# Side chains at the interface between a minibinder and a transposase domain

The target was a transposase IS4-like domain-containing protein from Eubacteriales.

Target sequence: MTWYKEYYAGESIAGKKERIKWKILHHAGQIEIYVIAVSSSPGNLLDIIPSWELMQKYYPKSELLIVGVDKGYENAMELAGMIVMDVYQKTGDFKVREYFLEKHREQLRKGHKWKSCS

Starting binder sequence: NPFTKAELAELRRRAMKALKAYFAAWNRIYKAKGGGGVPPSEIPSDAEIERLYRAQEREFKAYFNALAQ

The predicted pose of the binder on its target:
């Protein structure tokens, strides 16, 4: 499970998003926390996953790129919609997976605001 | 270019509503499958999912076309 460096957080939890991430990474229980991940499914936009499902041994976490977190299912749906809107505003398309994979690679290179070769 | 702030807000609200309907339908399918026992990505022809995808796409395009004015 990989976290996008600039992952989105819902308004209600924005001030504690790092603590929430820490609890997910350390398998600490959290009420009504959902993550938003880049979908592994062709043609899907984003996956909204309850944080407690990530605690299950059988959940395939190694391929996940987390791009958002929120408290409450309805809030998570709203946040996922805002993420898609933001991507569309920046790219003019619904290639959400490609957008975040590219941005993630750029951010893994030492805070790159300058244009690298990709 | 003649869109008021209120009209842009309504277009945004419609686009968000359509996206949330799409996410809710997708989640119902996954929940019905017991929370991921079957990868629902292998269900390529759900007509309701496709209909909702196209609906959100139309609403997004309408909103961003209005913003471009």
């Amino acid at each position: 499970m990989t976290w996008y460096k600039e992952y989105y957080a819902g308004e209600s939890i924005a001030g504690k998003k790092e603590r929430i991430k820490w609890k997910i990474l350390h398998h600490a229980g959290q009420i009504e926390i959902y993550v938003i991940a880049v979908s592994s499914s062709p043609g899907n936009l984003l996956d909204i996953i309850p944080s407690w499902e990530l605690m299950q041994k059988y959940y395939p976490k190694s391929e996940l790129l987390i791009v958002g977190v929120d408290k409450g299912y309805e809030n998570a749906m709203e946040l996922a919609g805002m993420i898609v809107m933001d991507v569309y505003q920046k790219t003019g398309d619904f290639k959400v997976r490609e957008y975040f994979l590219e941005k993630h690679r750029e951010q893994l290179r030492k805070g790159h605001k300058w244009k690298s070769c990709s | 270019n003649p869109f008021t702030k209120a009209e842009l807000a309504e277009l945004r609200r419609r686009a968000m509503k359509a996206l949330k309907a799409y996410f809710a339908a997708w989640n119902r399918i996954y929940k019905a499958k017991g929370g991921g026992g079957v990868p629902p990505s292998e269900i390529p022809s759900d007509a309701e999912i496709e209909r909702l995808y196209r609906a959100q796409e139309r609403e997004f395009k309408a909103y961003f076309n209005a913003l471009a004015q």

All structures and binding changes described here were computed, not measured in the lab.

## The face against target V84, M85 and F94

The first mutant carried E57K in binder helix 2, where the glutamate had rested against target F94. The substitution rendered the binder less potent in predicted binding than the starting design. No reliable pose emerged, and a contact with uncharged phenylalanine did not explain why reversing the charge mattered.

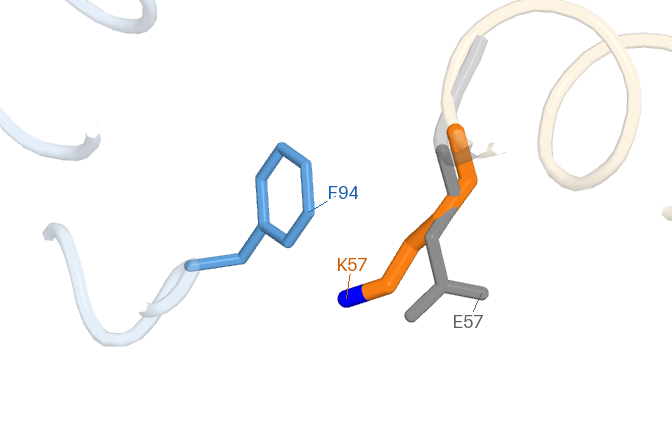
E57K overlaid on the earlier pose near target F94, with the old side chain gray, the new one orange and target residues blue. Only one of the repeated predictions is pictured each time, with dashes for its possible hydrogen bonds; a bond that most other predictions lack is treated as absent in the text.

The binder was next changed by L19R in helix 1, replacing a leucine that lay against target G81 and V84. What followed was a large predicted impairment, and the mutant could not be placed with confidence. Glycine leaves a shallow hollow on a helix that leucine can cover, whereas arginine probably brought too much length and a charge that was costly to bury.

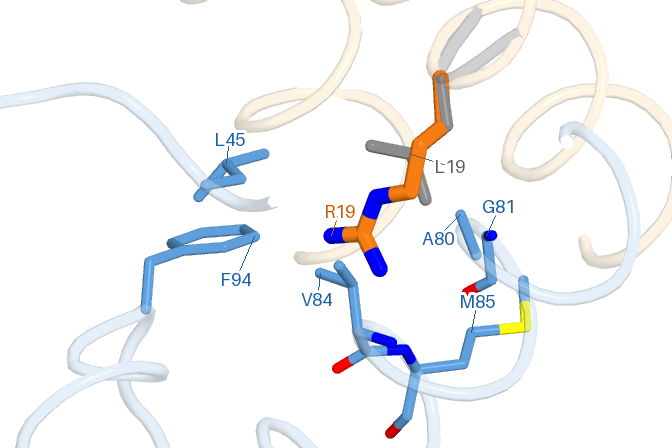
L19R overlaid on the earlier pose, with target A80, G81, V84 and M85.

F60Y added a hydroxyl to a helix 2 ring that touched target V84, M85 and F94. The variant showed reduced predicted binding, with no dependable pose. These greasy neighbors may have offered neither room nor a hydrogen-bond partner for the hydroxyl.

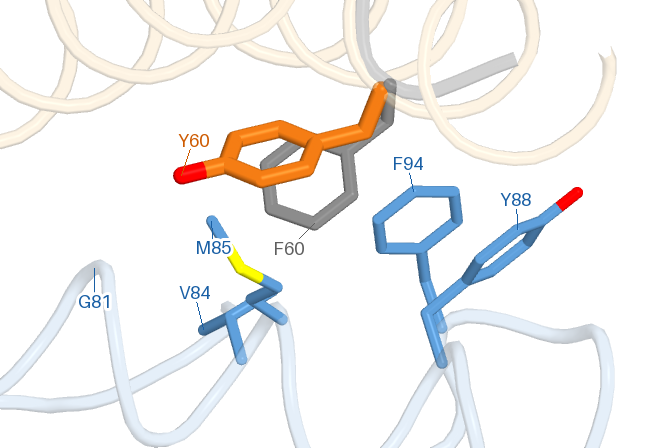
F60Y among target V84, M85, Y88 and F94.

M16Y replaced a helix 1 methionine that lay across target E78, G81 and M85. It rendered the binder far less potent in predicted binding and left its placement uncertain. A broad, rigid ring probably could not follow the target helix as a flexible methionine did.

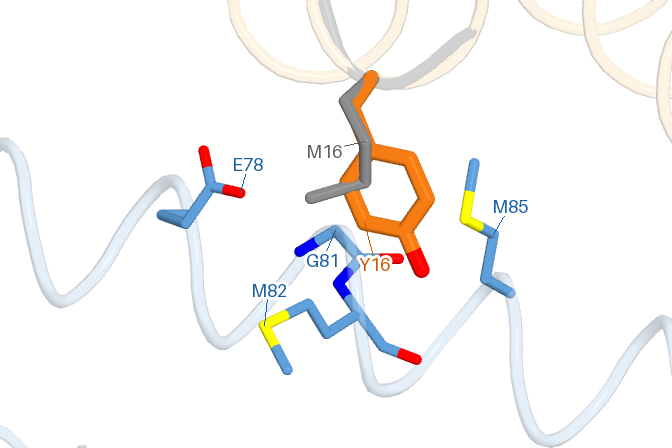
M16Y overlaid on the earlier pose, with target E78, G81, M82 and M85.

M16I exchanged that same methionine for a hydrophobic residue of similar size. Predicted binding was impaired, so the starting design remained the best design so far. The pose was again unreliable, but the result suggested that shape mattered as well as greasiness, since isoleucine branches near the backbone and has less reach.

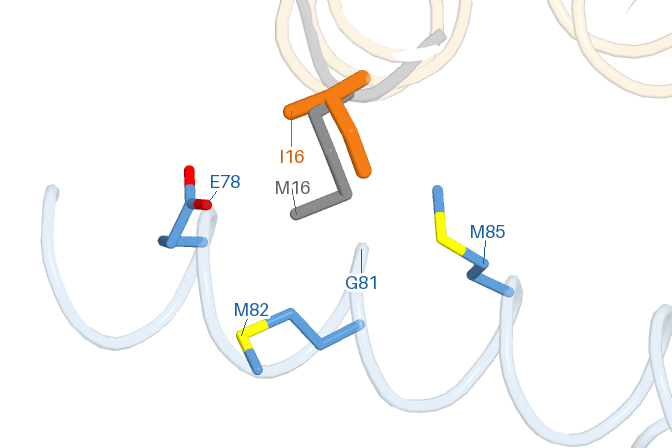
M16I beside target E78, G81, M82 and M85.

## Along helix 1 and beside target Y88

G34Y put an aromatic ring on helix 1 where glycine had made no lasting contact with the target. The variant showed improved predicted binding and became the best design so far. Y34 leaned on target P60, plausibly extending the interface, as aromatic rings pair well with proline. Elsewhere, binder Y22 traded its hydrogen bond to target N44 for one to the backbone of target G43 and packed against N44 instead, while binder W26 met target S41. Those shifts may also have contributed.

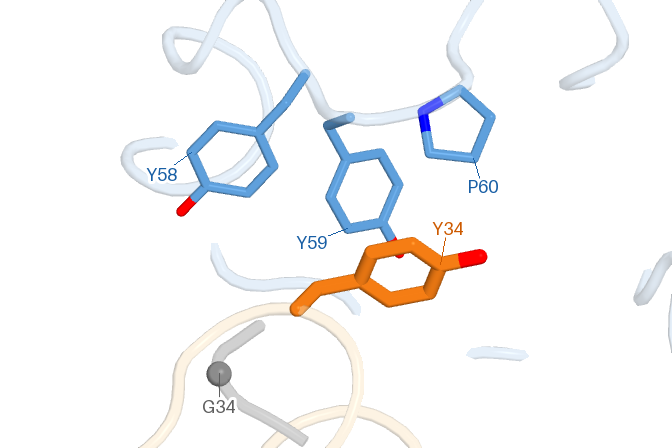
G34Y near target Y58, Y59 and P60, with the old binder overlaid on the new pose.

With Y34 carried forward, K61D replaced a helix 2 lysine that only grazed target Y88. It rendered the binder less potent in predicted binding, and no trustworthy pose resulted. So light a contact hardly explained the loss, though aspartate's poor fit in helices may have played a part.

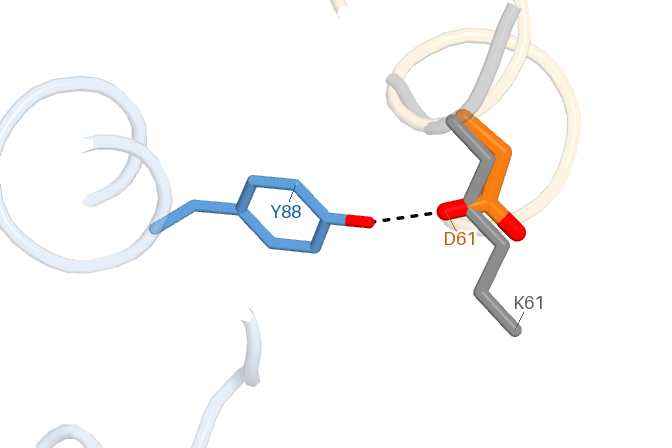
K61D next to target Y88.

M16Y was then made in the design containing Y34, where the methionine still touched target E78, G81 and M85. A large predicted impairment followed, again without a settled pose. The added contact at binder position 34 apparently could not offset an awkward ring at position 16.

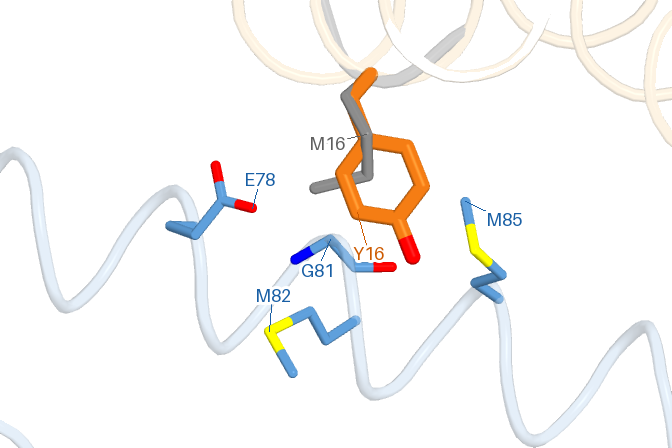
M16Y overlaid on the earlier pose, beside target E78, G81, M82 and M85.

Y30R replaced a helix 1 tyrosine that hydrogen-bonded to target S39, S41 and D47 and also pressed against D47. The variant showed improved predicted binding and took over as the best design so far. R30 hydrogen-bonded to the backbone of target I48, lay along target I49 and formed a salt bridge with target E53. Arginine probably suited this site because it could reach both the strand backbone and an acidic side chain. Nearby, binder W26 gained a hydrogen bond to target N44 and left target G43, while binder Y22 stopped packing against N44.

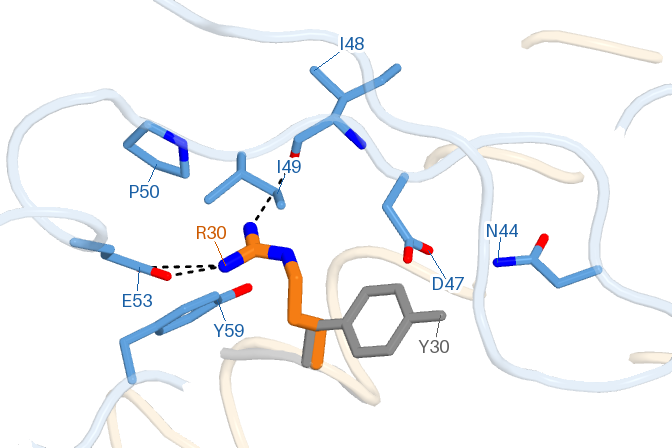
Y30R with target D47, I48, I49 and E53.

In the design now carrying R30 and Y34, M16V shortened the side chain that spanned target E78, G81 and M85. It rendered the binder far less potent in predicted binding. Valine reached only target M85. Together with the isoleucine and tyrosine mutants, this suggested that the site called for a long, slender, flexible side chain.

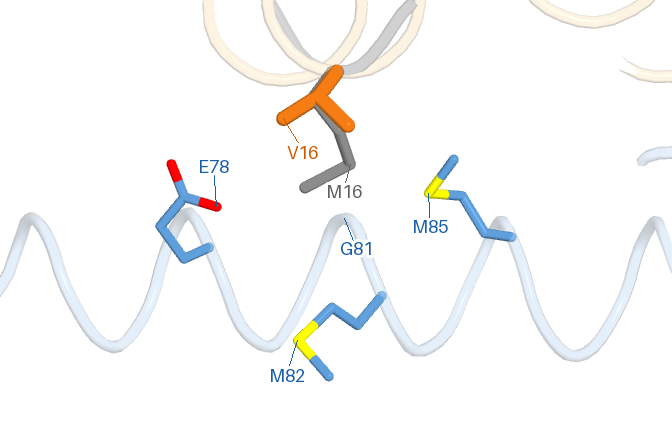
M16V facing target E78, G81, M82 and M85.

## Aromatic and charged side chains around the interface

The binder was changed by W26R, removing a helix 1 tryptophan that touched target S41 and N44 and hydrogen-bonded to the latter. There was essentially no net effect on predicted binding, and the substitution was not kept. Arginine merely brushed target N44, so the tryptophan's contacts with this polar loop seemed dispensable, at least with a polar replacement.

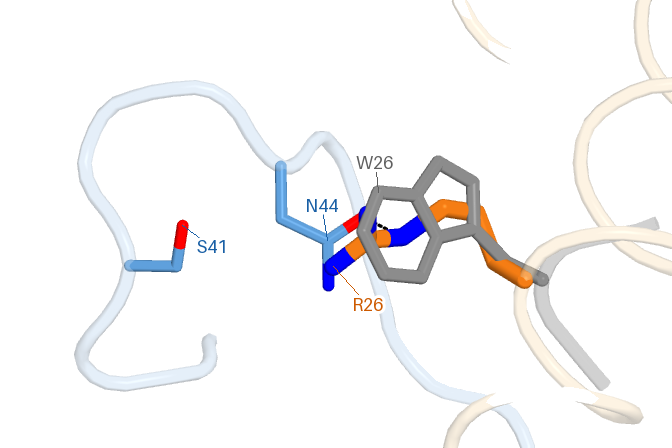
W26R beside target S41 and N44.

F64W enlarged a helix 2 ring that sat against target Y88 and Q89. The variant showed reduced predicted binding. Tryptophan kept the same partners, while binder K20 gained a salt bridge with target E74 and binder Y22 packed against target N44. These contacts did not account for the decline, a reminder that added contacts need not mean a better design.

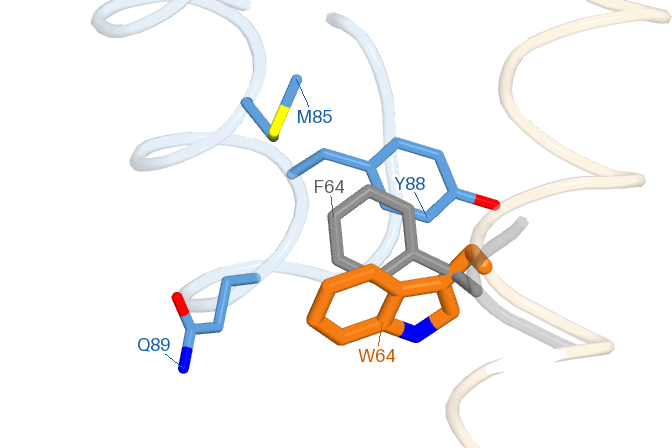
F64W with target M85, Y88 and Q89.

K20E reversed the charge of a helix 1 lysine that lay against target M77 and E78 and formed a salt bridge with E78. It rendered the binder far less potent in predicted binding. The glutamate still touched target M77 but put a negative charge near target E78, so attraction had probably turned into repulsion. Binder W26 also lost its hydrogen bond to target N44 and met target G43.

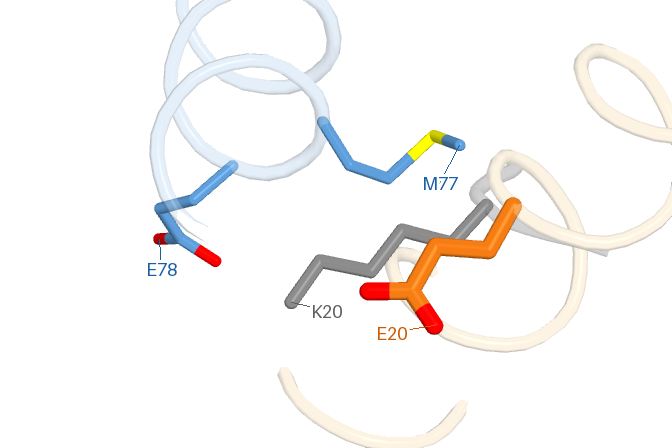
K20E opposite target M77 and E78.

W26L put leucine in place of the tryptophan that contacted target S41 and N44. The predicted consequence was impaired binding. Leucine still touched target N44, but the hydrogen bond and the S41 contact were gone. Lost contacts alone could not explain this, because arginine had given them up without cost. Perhaps the loop better tolerated long side chains with polar groups than a shorter, purely greasy one.

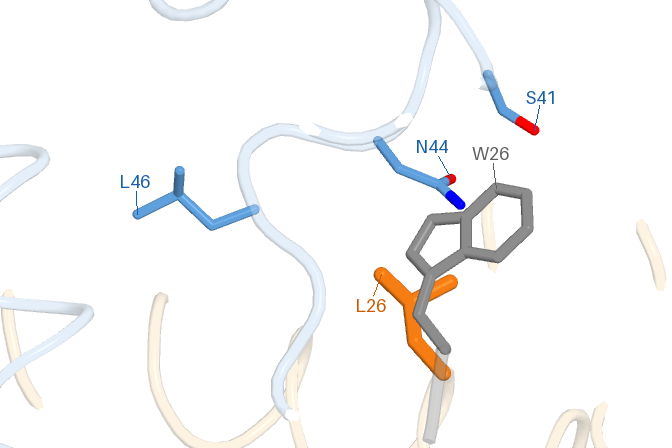
W26L near target S41, N44 and L46.

Y34E replaced the binder tyrosine that by now rested on target Y58, Y59 and P60, with a backbone hydrogen bond to Y58. The variant showed reduced predicted binding. Glutamate touched and hydrogen-bonded to target Y59, but lost the other partners and sat near the like charge of target E53. Both the smaller covered surface and repulsion probably contributed.

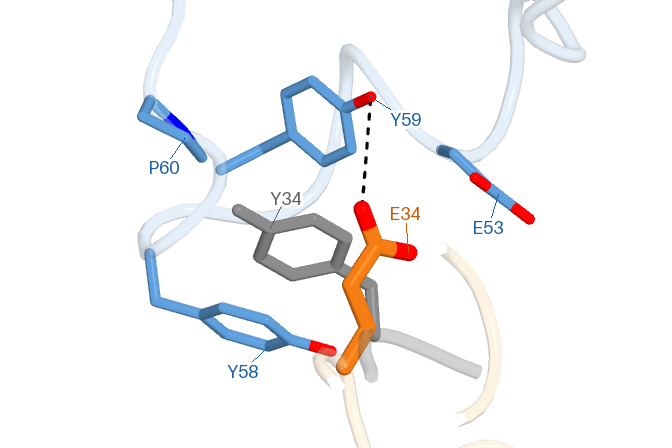
Y34E with target E53, Y58, Y59 and P60.

## Helix 2 opposite target L45 and F94

Y53I replaced a binder tyrosine that leaned on target L45. It rendered the binder neither clearly more nor less potent in predicted binding, and was not carried forward. Isoleucine made no persistent target contact, while hydrogen bonds appeared from binder W26 to target D47 and from binder R30 to target Y59. Either the L45 contact mattered little or those bonds compensated.

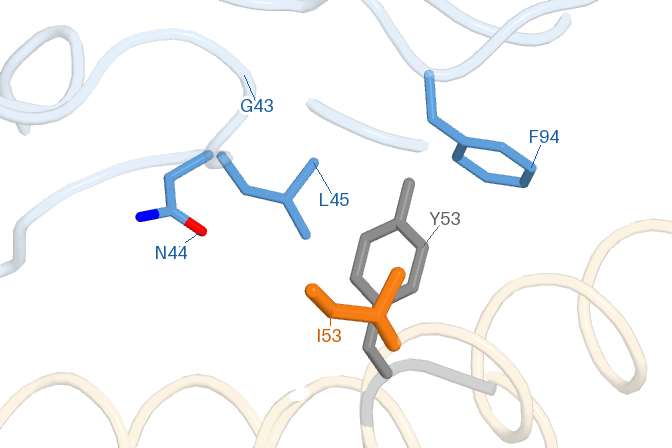
Y53I near target G43, N44, L45 and F94.

The binder was changed by F60V, which put a small branched side chain where the ring had met target V84, M85 and F94. What followed was a large predicted enhancement, making this the best design so far. V60 nestled against target M85, Y88 and F94. Helix 1 contacts shifted too: binder M16 gained target M82, binder L19 gained target M85, and binder F23 gained target V84. Binder R12 and M16 left target M85, and binder W26 lost its hydrogen bond to target N44. Since the larger tyrosine had fared worse, a ring here may have crowded the interface, with valine letting both helices settle more comfortably.

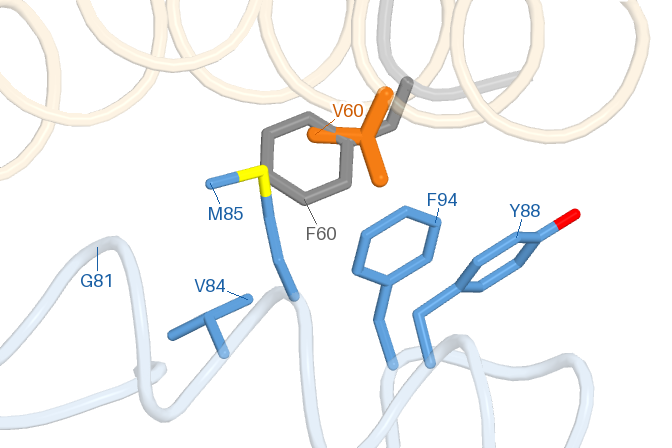
F60V among target V84, M85, Y88 and F94.

## The interface as a whole

The best design overall combined Y30R, G34Y and F60V. Its predicted binding was far better than that of the starting design, and its interface was modelled with confidence.

Final binder sequence: NPFTKAELAELRRRAMKALKAYFAAWNRIRKAKYGGGVPPSEIPSDAEIERLYRAQEREVKAYFNALAQ

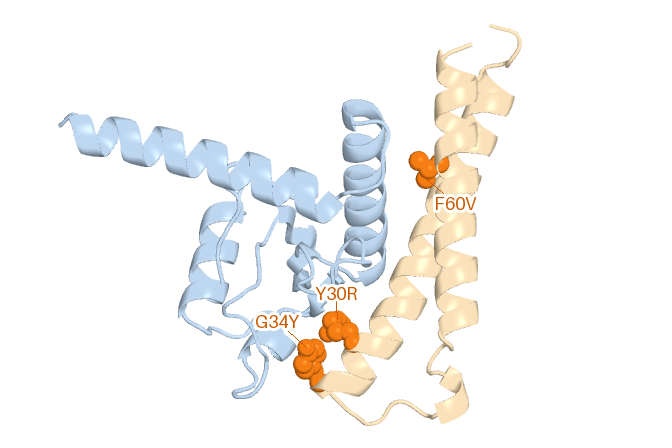
The final complex, with the target pale blue, the binder pale orange and the side chains that differ from the start as orange spheres.

The predictions favored a closely fitted hydrophobic core against the target helix running from M77 to Q89, and against nearby target F94. On the binder, that meant flexible methionine at 16, leucine at 19, small valine at 60 and phenylalanine at 64. Binder F23 also packed broadly there, although it was never varied. Around this core, they favored positive side chains at binder positions 20 and 30, facing target E78 and E53 respectively, and an aromatic ring at 34 against target Y59 and P60. Binder position 26 tolerated arginine, and 53 tolerated isoleucine.

The predictions disfavored an aromatic ring or early branching at binder position 16, arginine at 19, larger rings at 60 or 64, and leucine at 26. They also argued against reversing the charges at binder positions 57 and 61, and against acidic side chains at 20 or 34, where the target already presented negative charge.